Substitutions in a helical minibinder against a RelE/ParE family toxin

The target was a RelE/ParE family toxin from a type II toxin-antitoxin system of Flavobacteriaceae. The site ran from a strand near its N-terminus, across the helix bearing Leu11 and Phe19, and through a loop to the helix bearing Phe30 and Glu41.

Target sequence: MKNLVFTQEALFDVEEIVFWYENQRLGLSFDFELCLEAQLEYLLKNPNSFQLKYKNVKIIFLKRFPYGLHYIVEKNQIYVIGVFHTSKSPKNWNERIKSSK

The starting binder had 93 residues and faced the site with its first two helices.

Starting sequence: SRVEIMIEMAERTLKVFERVFEEKKESGELTEEFLEKLAENIERSIDRLARRVAEAREAGEISDERYRQATTIIRAMELLADEVREAEEELRQ

Structure prediction before any mutation:
């Protein structure tokens, strides 16, 4: 089983999403994190069962929240490089690849 | 590993709880409802992290260093939850 690692930018993505939902007073931030945890468990067991791909980056989506996990599969590790809202354009995805290197 | 990601995420979530609490204090917008919800979220986050860390320790899948990191985060969340609950009780009086 490969190691799962978040880049610092991906951790910041999660932090900002949690902040957004906590500010909405709905308590949705906890539900978001549960959904994220479930999808990360799926990703660890099924690293090649992606819904979309561009370059070497794979995407799977959360079920109840409009976010995708953008990740790269390597020999011993899976790198989550971004957690992006589904409305984010491919141009923004490519910018993340450049900055993550 | 999964538990290491959970610990990293919990650390970020603690920062969010601190940030949101401080911002509402500074703006004068602390309400009983906000404080109740925030405390519940912190307490649920504590329970989730504690459960995952205990599972990982029983499975031998967490280092002593990571275990100490997790317990430090839990203690910080517990202190924050206490502070939030105290603020809630002050508003009710």
């Amino acid at each position: 089983m490969k190691n799962l690692v978040f880049t610092q930018e991906a951790l910041f993505d999660v932090e900002e999403i949690v902040f957004w939902y906590e500010n909405q007073r709905l308590g949705l931030s906890f539900d978001f994190e549960l959904c994220l945890e479930a999808q990360l468990e799926y990703l660890l067991k099924n690293p090649n069962s992606f819904q979309l791909k561009y370059k070497n980056v794979k995407i799977i989506f959360l079920k109840r929240f409009p976010y995708g996990l953008h990740y790269i599969v390597e020999k011993n590790q899976i790198y989550v490089i971004g957690v992006f809202h589904t409305s984010k354009s491919p141009k923004n995805w490519n910018e993340r690849i450049k900055s993550s290197k | 590993s999964r538990v290491e990601i959970m610990i990293e995420m919990a650390e970020r979530t603690l920062k969010v709880f601190e940030r949101v609490f401080e911002e509402k204090k500074e703006s004068g917008e602390l309400t009983e409802e906000f404080l109740e919800k925030l405390a519940e979220n912190i307490e649920r986050s504590i329970d989730r992290l504690a459960r995952r860390v205990a599972e990982a320790r029983e499975a031998g899948e967490i280092s002593d260093e990571r275990y100490r990191q997790a317990t430090t985060i839990i203690r910080a969340m517990e202190l924050l939850a206490d502070e939030v609950r105290e603020a809630e009780e002050e508003l009710r009086q």

All structures and outcomes were computed, and none was checked by experiment. Each mutant was made from the running best and compared with it; substitutions always refer to the binder.

The first mutant combined R2Y, M9F and N41D. In helix 1, Arg2 had formed a salt bridge with target Glu41 and Met9 had touched target Leu36; in helix 2, Asn41 had hydrogen-bonded to target Glu22. Predicted binding was greatly improved, and this became the running best. Tyr2 lay against target Leu4 and Leu44 and hydrogen-bonded to target Glu41 and the Glu37 backbone. Phe9 nestled among target Phe6, Leu11, Val14, Leu36 and Leu40. The added nonpolar burial probably outweighed placing Asp41 near the like-charged target Glu22.

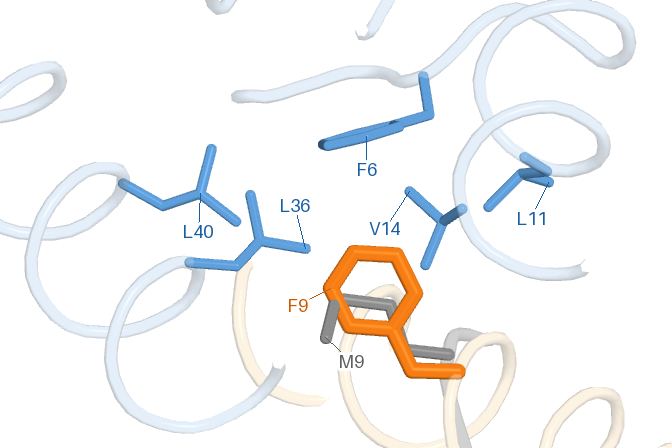
M9F among target Phe6, Leu11, Val14, Leu36 and Leu40, with the old side chain gray, the new one orange and target residues blue. Here and below, any dashes link polar atoms that lie close in one sampled model; some don't hold up in repeat predictions, and the text doesn't count them.

R19Y, V20K and E33T were tried together. Arg19 had paired with target Glu16, both Arg19 and Val20 had rested on target Phe19, and Glu33 had grazed target Leu26. The mutant was a much poorer predicted binder. Tyr19 kept the ring contact without the salt bridge, Lys20 hydrogen-bonded to target Asn23 but left Glu22, and Thr33 made no lasting contact. Lost charge pairing and looser packing may both have contributed.

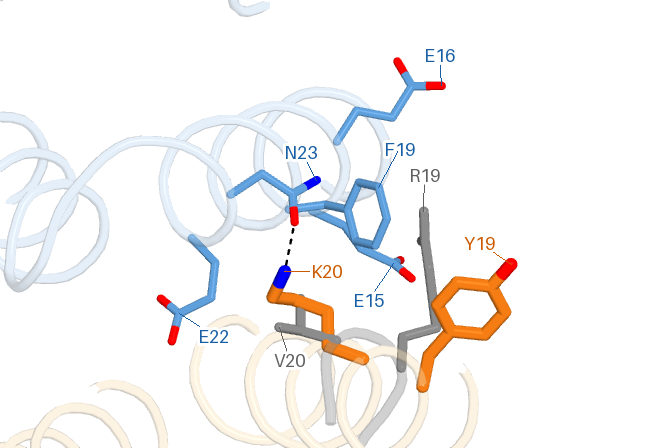
V20K and R19Y near target Glu16, Phe19, Glu22 and Asn23.

F9R and K15P replaced the ring in the target's hydrophobic pocket and a lysine that only brushed target Glu15. The pair was computed to be highly unfavorable. Arg9 retained only target Val14, and Pro15 had no stable contact. A charge is costly to bury among nonpolar residues, and proline probably disturbed helix 1 as well.

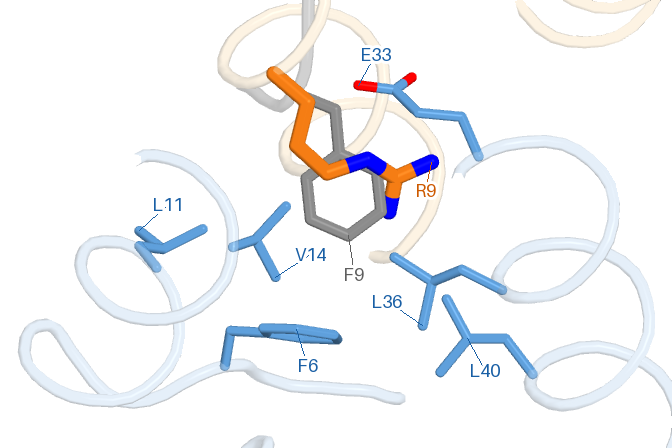
F9R with target Phe6, Leu11, Val14, Leu36 and Leu40.

F9Y, R12W and R48Y altered the pocket residue and two arginines, Arg12 having paired with target Glu15 and Arg48 with target Glu33 and Glu37. Predicted binding was sharply reduced. The mutant could not be placed reliably, so its contacts were unknown. Exchanging salt bridges for bulky rings on an acidic surface was one plausible cause.

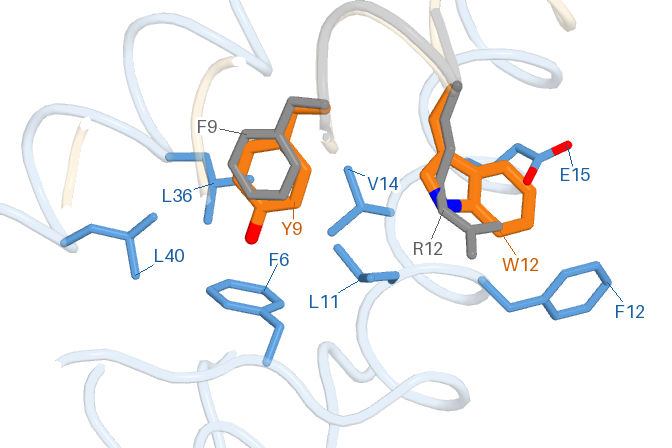
F9Y and R12W laid onto the earlier design's pose, near target Phe6, Leu11, Phe12 and Glu15.

Another mutant carried F17M, R19Y and D41N. Phe17 and Asp41 had both touched target Glu22, while Arg19 had engaged target Glu16 and Phe19. It was a poorer predicted binder. Asn41 removed the like-charge pairing and hydrogen-bonded to target Ser29, but Met17 scarcely reached Glu22 and Tyr19 again lacked the salt bridge. Any relief at position 41 was apparently too small to cover these losses.

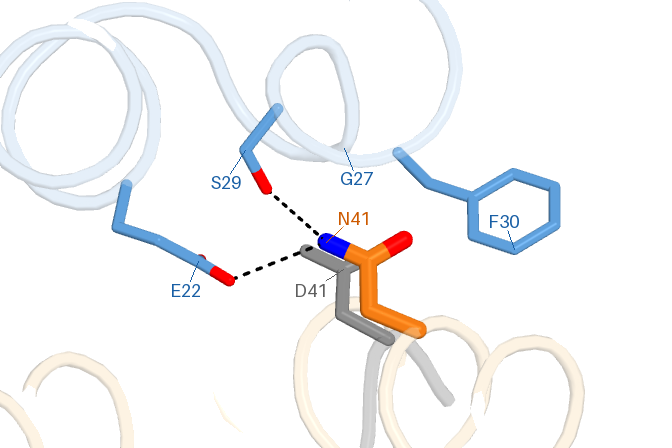
D41N near target Glu22, Gly27, Ser29 and Phe30.

E8D, T13P and R48S changed residues that had, respectively, touched target Leu11, hydrogen-bonded to target Glu33, and bridged target Glu33 and Glu37. The combination was computed to be strongly unfavorable, with no dependable binding geometry. Proline lacks the amide hydrogen needed in mid-helix, and serine could not replace the reach or charge of arginine; either might have been responsible.

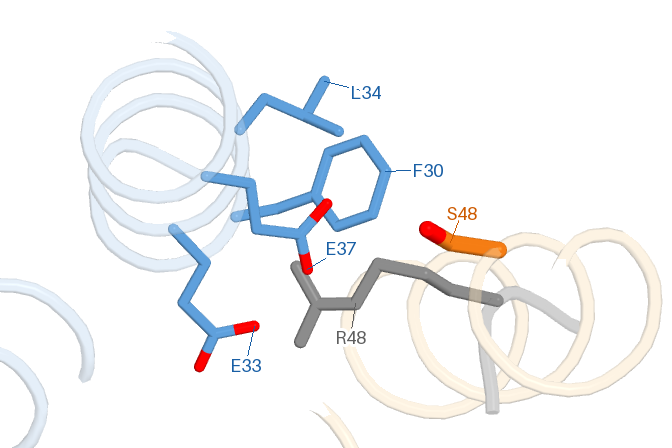
R48S near target Phe30, Glu33, Leu34 and Glu37.

I5R was paired with F34V. Ile5 had lain on the target strand at Val5 and Phe6, whereas Phe34 had only skimmed target Glu22. Predicted binding was reduced. Arg5 still touched the strand, at Leu4 and Phe6, but Val34 had no persistent contact, Tyr2 lost its backbone hydrogen bond and Phe9 lost target Val14. A long charged side chain may have unsettled the neighboring aromatic residues.

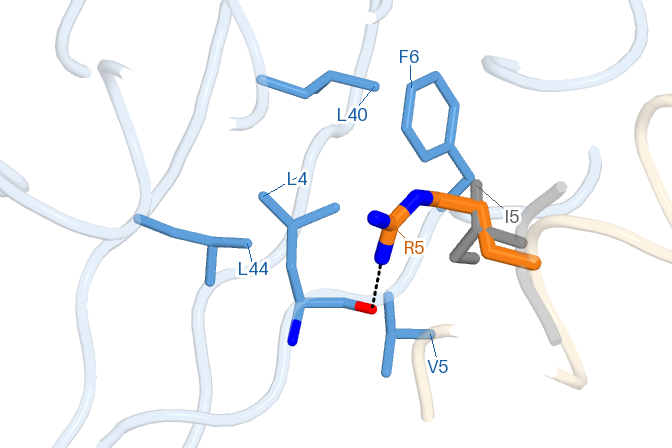
I5R beside target Leu4, Val5, Phe6, Leu40 and Leu44.

M6K and V16Y came next. Met6 had rested against target Glu37, and Val16 had been enclosed by target Glu15, Val18, Phe19 and Glu22. This was a far poorer predicted binder, for which no trustworthy complex emerged. Tyrosine was probably too large for the space at position 16, although an effect of Lys6 could not be excluded.

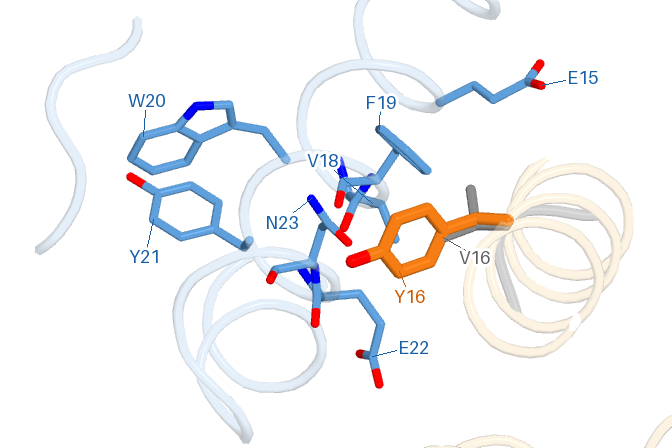
V16Y laid onto the earlier design's pose, near target Glu15, Val18, Phe19 and Glu22.

Y2N, M6R and D41H replaced the tyrosine lying on target Leu4 and Leu44, the methionine on target Glu37 and the aspartate beside target Glu22. Predicted binding was greatly reduced. Arg6 formed salt bridges with target Glu37 and Glu41, and His41 hydrogen-bonded to target Glu22 and touched Phe30, but Asn2 held no lasting contact. The new polar interactions seemingly could not make up for the tyrosine.

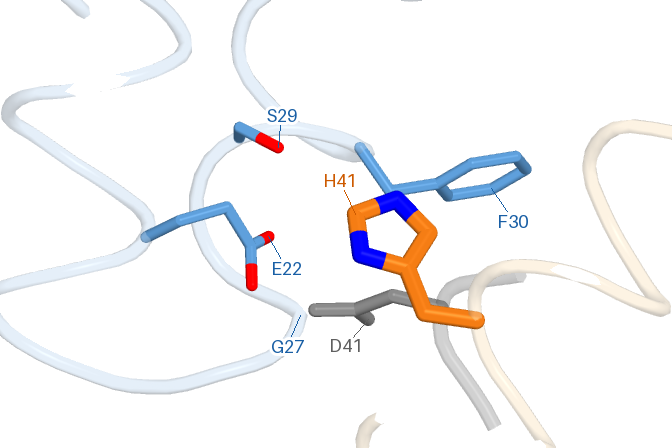
D41H near target Glu22, Gly27, Ser29 and Phe30.

E8I, V20R and K24R were then combined. Glu8 had touched target Leu11, Val20 had sat on target Phe19 and Glu22, and Lys24 had grazed target Asn23. The set was computed to be very unfavorable. Ile8 and Arg20 preserved the earlier contacts, Arg20 added a hydrogen bond to target Asn23, and Arg24 made no stable contact. Elsewhere, Tyr2 lost its backbone hydrogen bond and binder Val16 and Leu38 lost some packing, but the contacts did not clearly explain so large an effect.

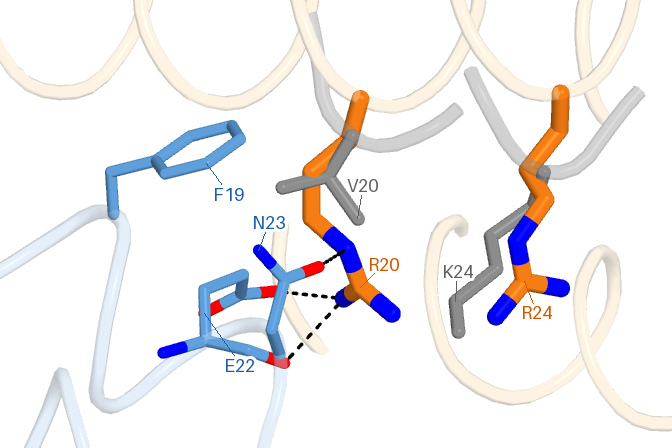
V20R and K24R near target Phe19, Glu22 and Asn23.

R19I, K24E and R44N removed three basic residues: Arg19 from target Glu16 and Phe19, Lys24 from the edge of target Asn23, and Arg44 from target Phe30. A poorer predicted binder resulted. Glu24 gained a salt bridge with target Arg25 and Asn44 stayed on Phe30, but Ile19 hardly reached Phe19. Losing the arginine's interactions, and positive charge generally, probably suited this acidic site poorly.

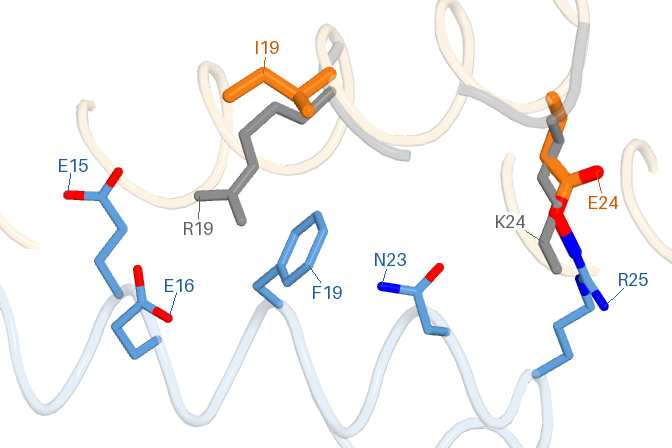
R19I and K24E near target Glu16, Phe19, Asn23 and Arg25.

Y2R, I5A and K15E changed the two residues covering the target strand, together with the lysine bordering target Glu15. Predicted binding was reduced by a wide margin. Arg2 recovered its salt bridge with target Glu41 and touched Leu44 but not Leu4, Ala5 barely reached the strand, and binder Glu15 faced the like charge of target Glu15. Thinner packing and repulsion likely acted together.

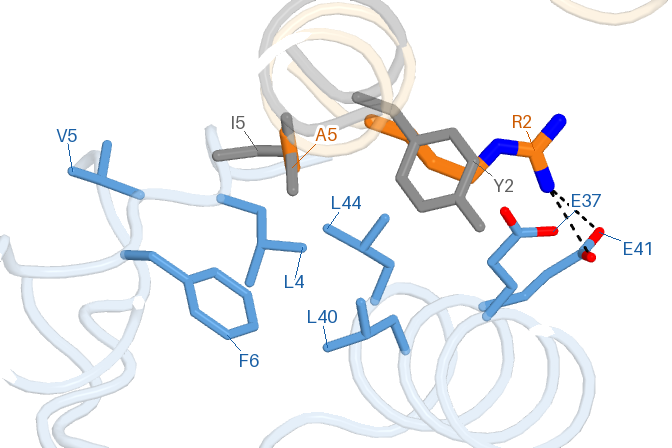
Y2R and I5A near target Leu4, Val5, Phe6, Glu41 and Leu44.

Y2N, F9W and R52K altered both aromatic residues near the start of helix 1 and an arginine that had bridged target Glu37 and Glu41. The mutant was a much poorer predicted binder. Asn2 again contributed no steady contact, Trp9 kept target Phe6, Leu36 and Leu40 but lost Leu11 and Val14, and Lys52 paired only with Glu37. The larger ring appeared to fit the pocket less well, though its effect was not separable from that of Y2N.

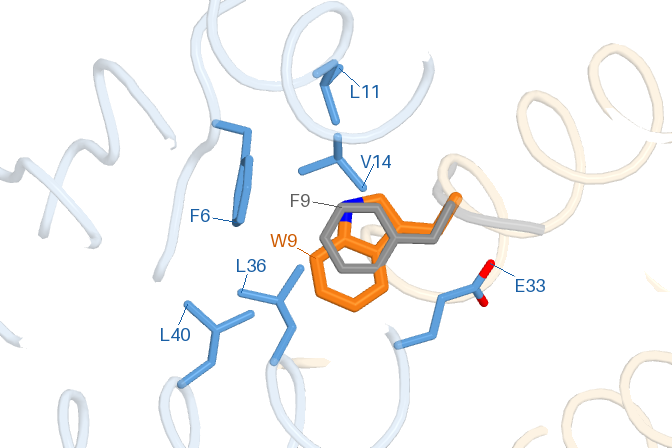
F9W with target Phe6, Leu11, Val14, Leu36 and Leu40.

R12V, V16Y and E33M were tested as a set. Arg12 had engaged target Gln8, Leu11 and Glu15, Val16 had sat against target Val18 and Phe19, and Glu33 had lightly touched target Leu26. They were computed to be strongly unfavorable, and the binder's placement was uncertain. This second such result with Tyr16 supported crowding as a cause, although the Arg12 salt bridge had also been removed.

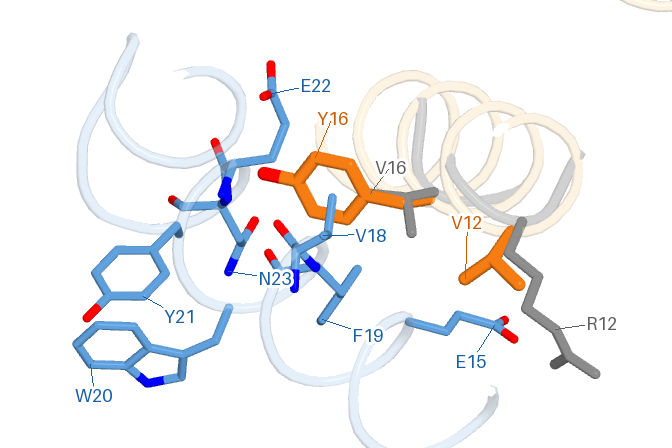
V16Y and R12V laid onto the earlier design's pose, near target Glu15, Val18, Phe19 and Glu22.

R19E and V20A changed the adjacent residues resting on target Phe19, the first of which had also paired with target Glu16. Predicted binding was reduced. Glu19 lay near the like-charged target Glu15, and Ala20 only skimmed target Phe19, Glu22 and Asn23. Attraction had presumably given way to repulsion while the target's ring lost cover.

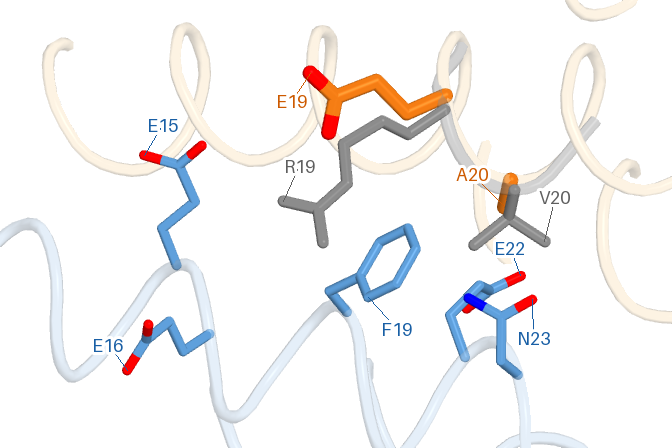
V20A and R19E near target Glu15, Glu16, Phe19, Glu22 and Asn23.

F9Y, D41E and R48N involved the pocket phenylalanine, the aspartate near target Glu22 and the arginine spanning target Glu33 and Glu37. The result was a far poorer predicted binder. Tyr9 touched only target Glu33 and Leu36, suggesting that the pocket would not accept a hydroxyl. Glu41 hydrogen-bonded to target Ser29 but remained near Glu22, and Asn48 offered a hydrogen bond to target Glu37 in place of the salt bridges.

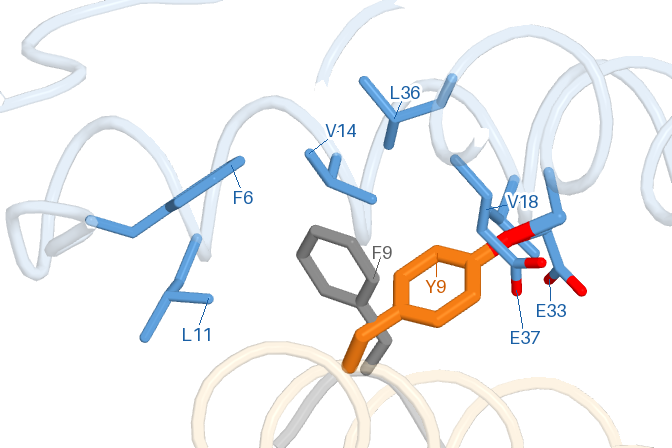
F9Y with target Phe6, Leu11, Val14, Glu33 and Leu36.

E8Q was paired with V16A. Glu8 had touched target Leu11, and Val16 had contacted target Glu15, Val18, Phe19 and Glu22. Predicted binding was improved, and both substitutions entered the running best. Gln8 stayed on Leu11, while Ala16 kept Val18 and Phe19. Binder Lys15 now packed against target Glu15, and Lys24 hydrogen-bonded to target Asn23. Alanine may have let the helix settle more closely, and glutamine removed a negative charge near an acidic surface, but neither was tested alone.

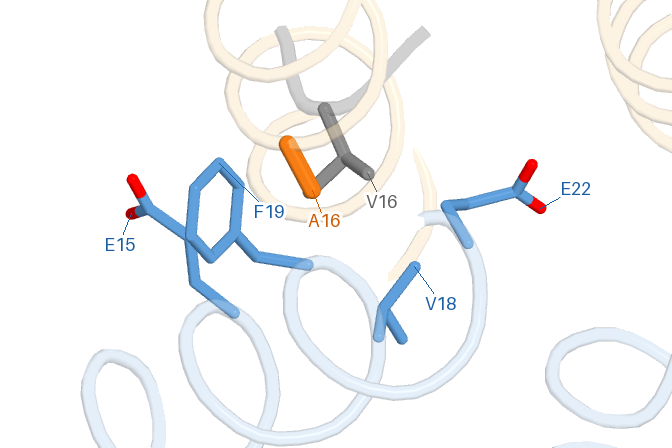
V16A near target Glu15, Val18, Phe19 and Glu22.

V20L, S45A and R48K followed. Val20 had touched target Phe19, Glu22 and Asn23, Ser45 had grazed target Phe30, and Arg48 had lain on target Phe30 and Leu34 while pairing with Glu33. The mutant was a better predicted binder and became the running best. Leu20 kept the same partners, Ala45 packed on Phe30, and Lys48 paired with both target Glu33 and Glu37. Binder Phe17 and Asp41 also reached Phe30, and Leu38 met target Leu26, so fuller burial of this nonpolar patch was a likely reason.

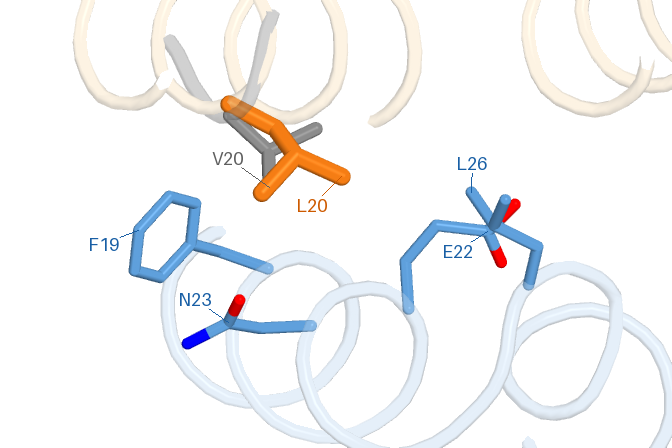
V20L near target Phe19, Glu22, Asn23 and Leu26.

I5F, F17K and D41K were also tried. Ile5 had covered target Leu4, Val5 and Phe6, Phe17 had touched target Glu22 and Phe30, and Asp41 had touched Phe30 and hydrogen-bonded to the target Gly27 backbone. The combination was computed to be highly unfavorable and gave no reliable complex. Although lysines might have complemented target Glu22, they may have spoiled the packing around Phe30, and Phe5 may have crowded the strand.

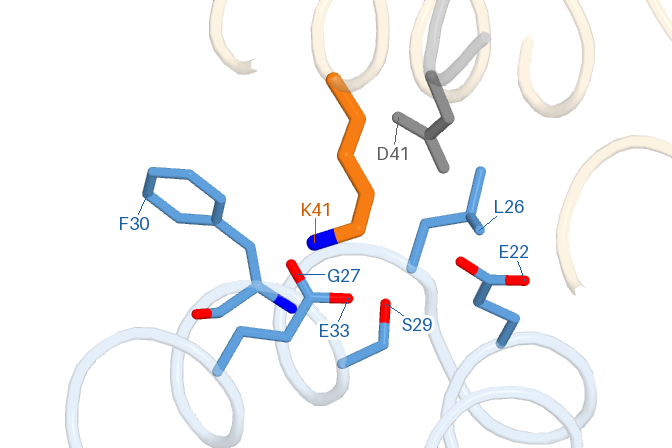
D41K near target Glu22, Gly27, Ser29 and Phe30.

The best design overall carried R2Y, E8Q, M9F, V16A, V20L, N41D, S45A and R48K. It was a much better predicted binder than the start, with a confidently modelled interface.

Final sequence: SYVEIMIQFAERTLKAFERLFEEKKESGELTEEFLEKLAEDIERAIDKLARRVAEAREAGEISDERYRQATTIIRAMELLADEVREAEEELRQ

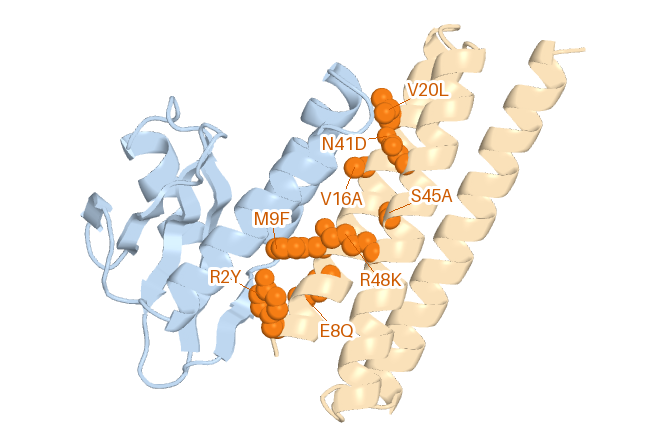
The whole final complex, with the target pale blue, the binder pale orange and side chains differing from the start as orange spheres.

The predictions favored a nonpolar ridge along binder helix 1: tyrosine at position 2 against target Leu4 and Leu44, isoleucine at 5 on the strand, and phenylalanine at 9 in the pocket between target Phe6 and Leu36. They also favored a small residue at 16 and leucine at 20 around target Phe19, with Phe17 and Ala45 covering target Phe30. The flanking target glutamates were best met by positive side chains at binder positions 12, 19, 48 and 52. Asp41 was retained despite its like-charged neighbor, without being shown to help. Because substitutions always came in groups, these preferences remained inferences. On that basis, the predictions argued against proline within helix 1, bulk at 16, charged, hydroxyl-bearing or larger side chains at 9, loss of the ring at 2, and acidic residues facing target Glu15.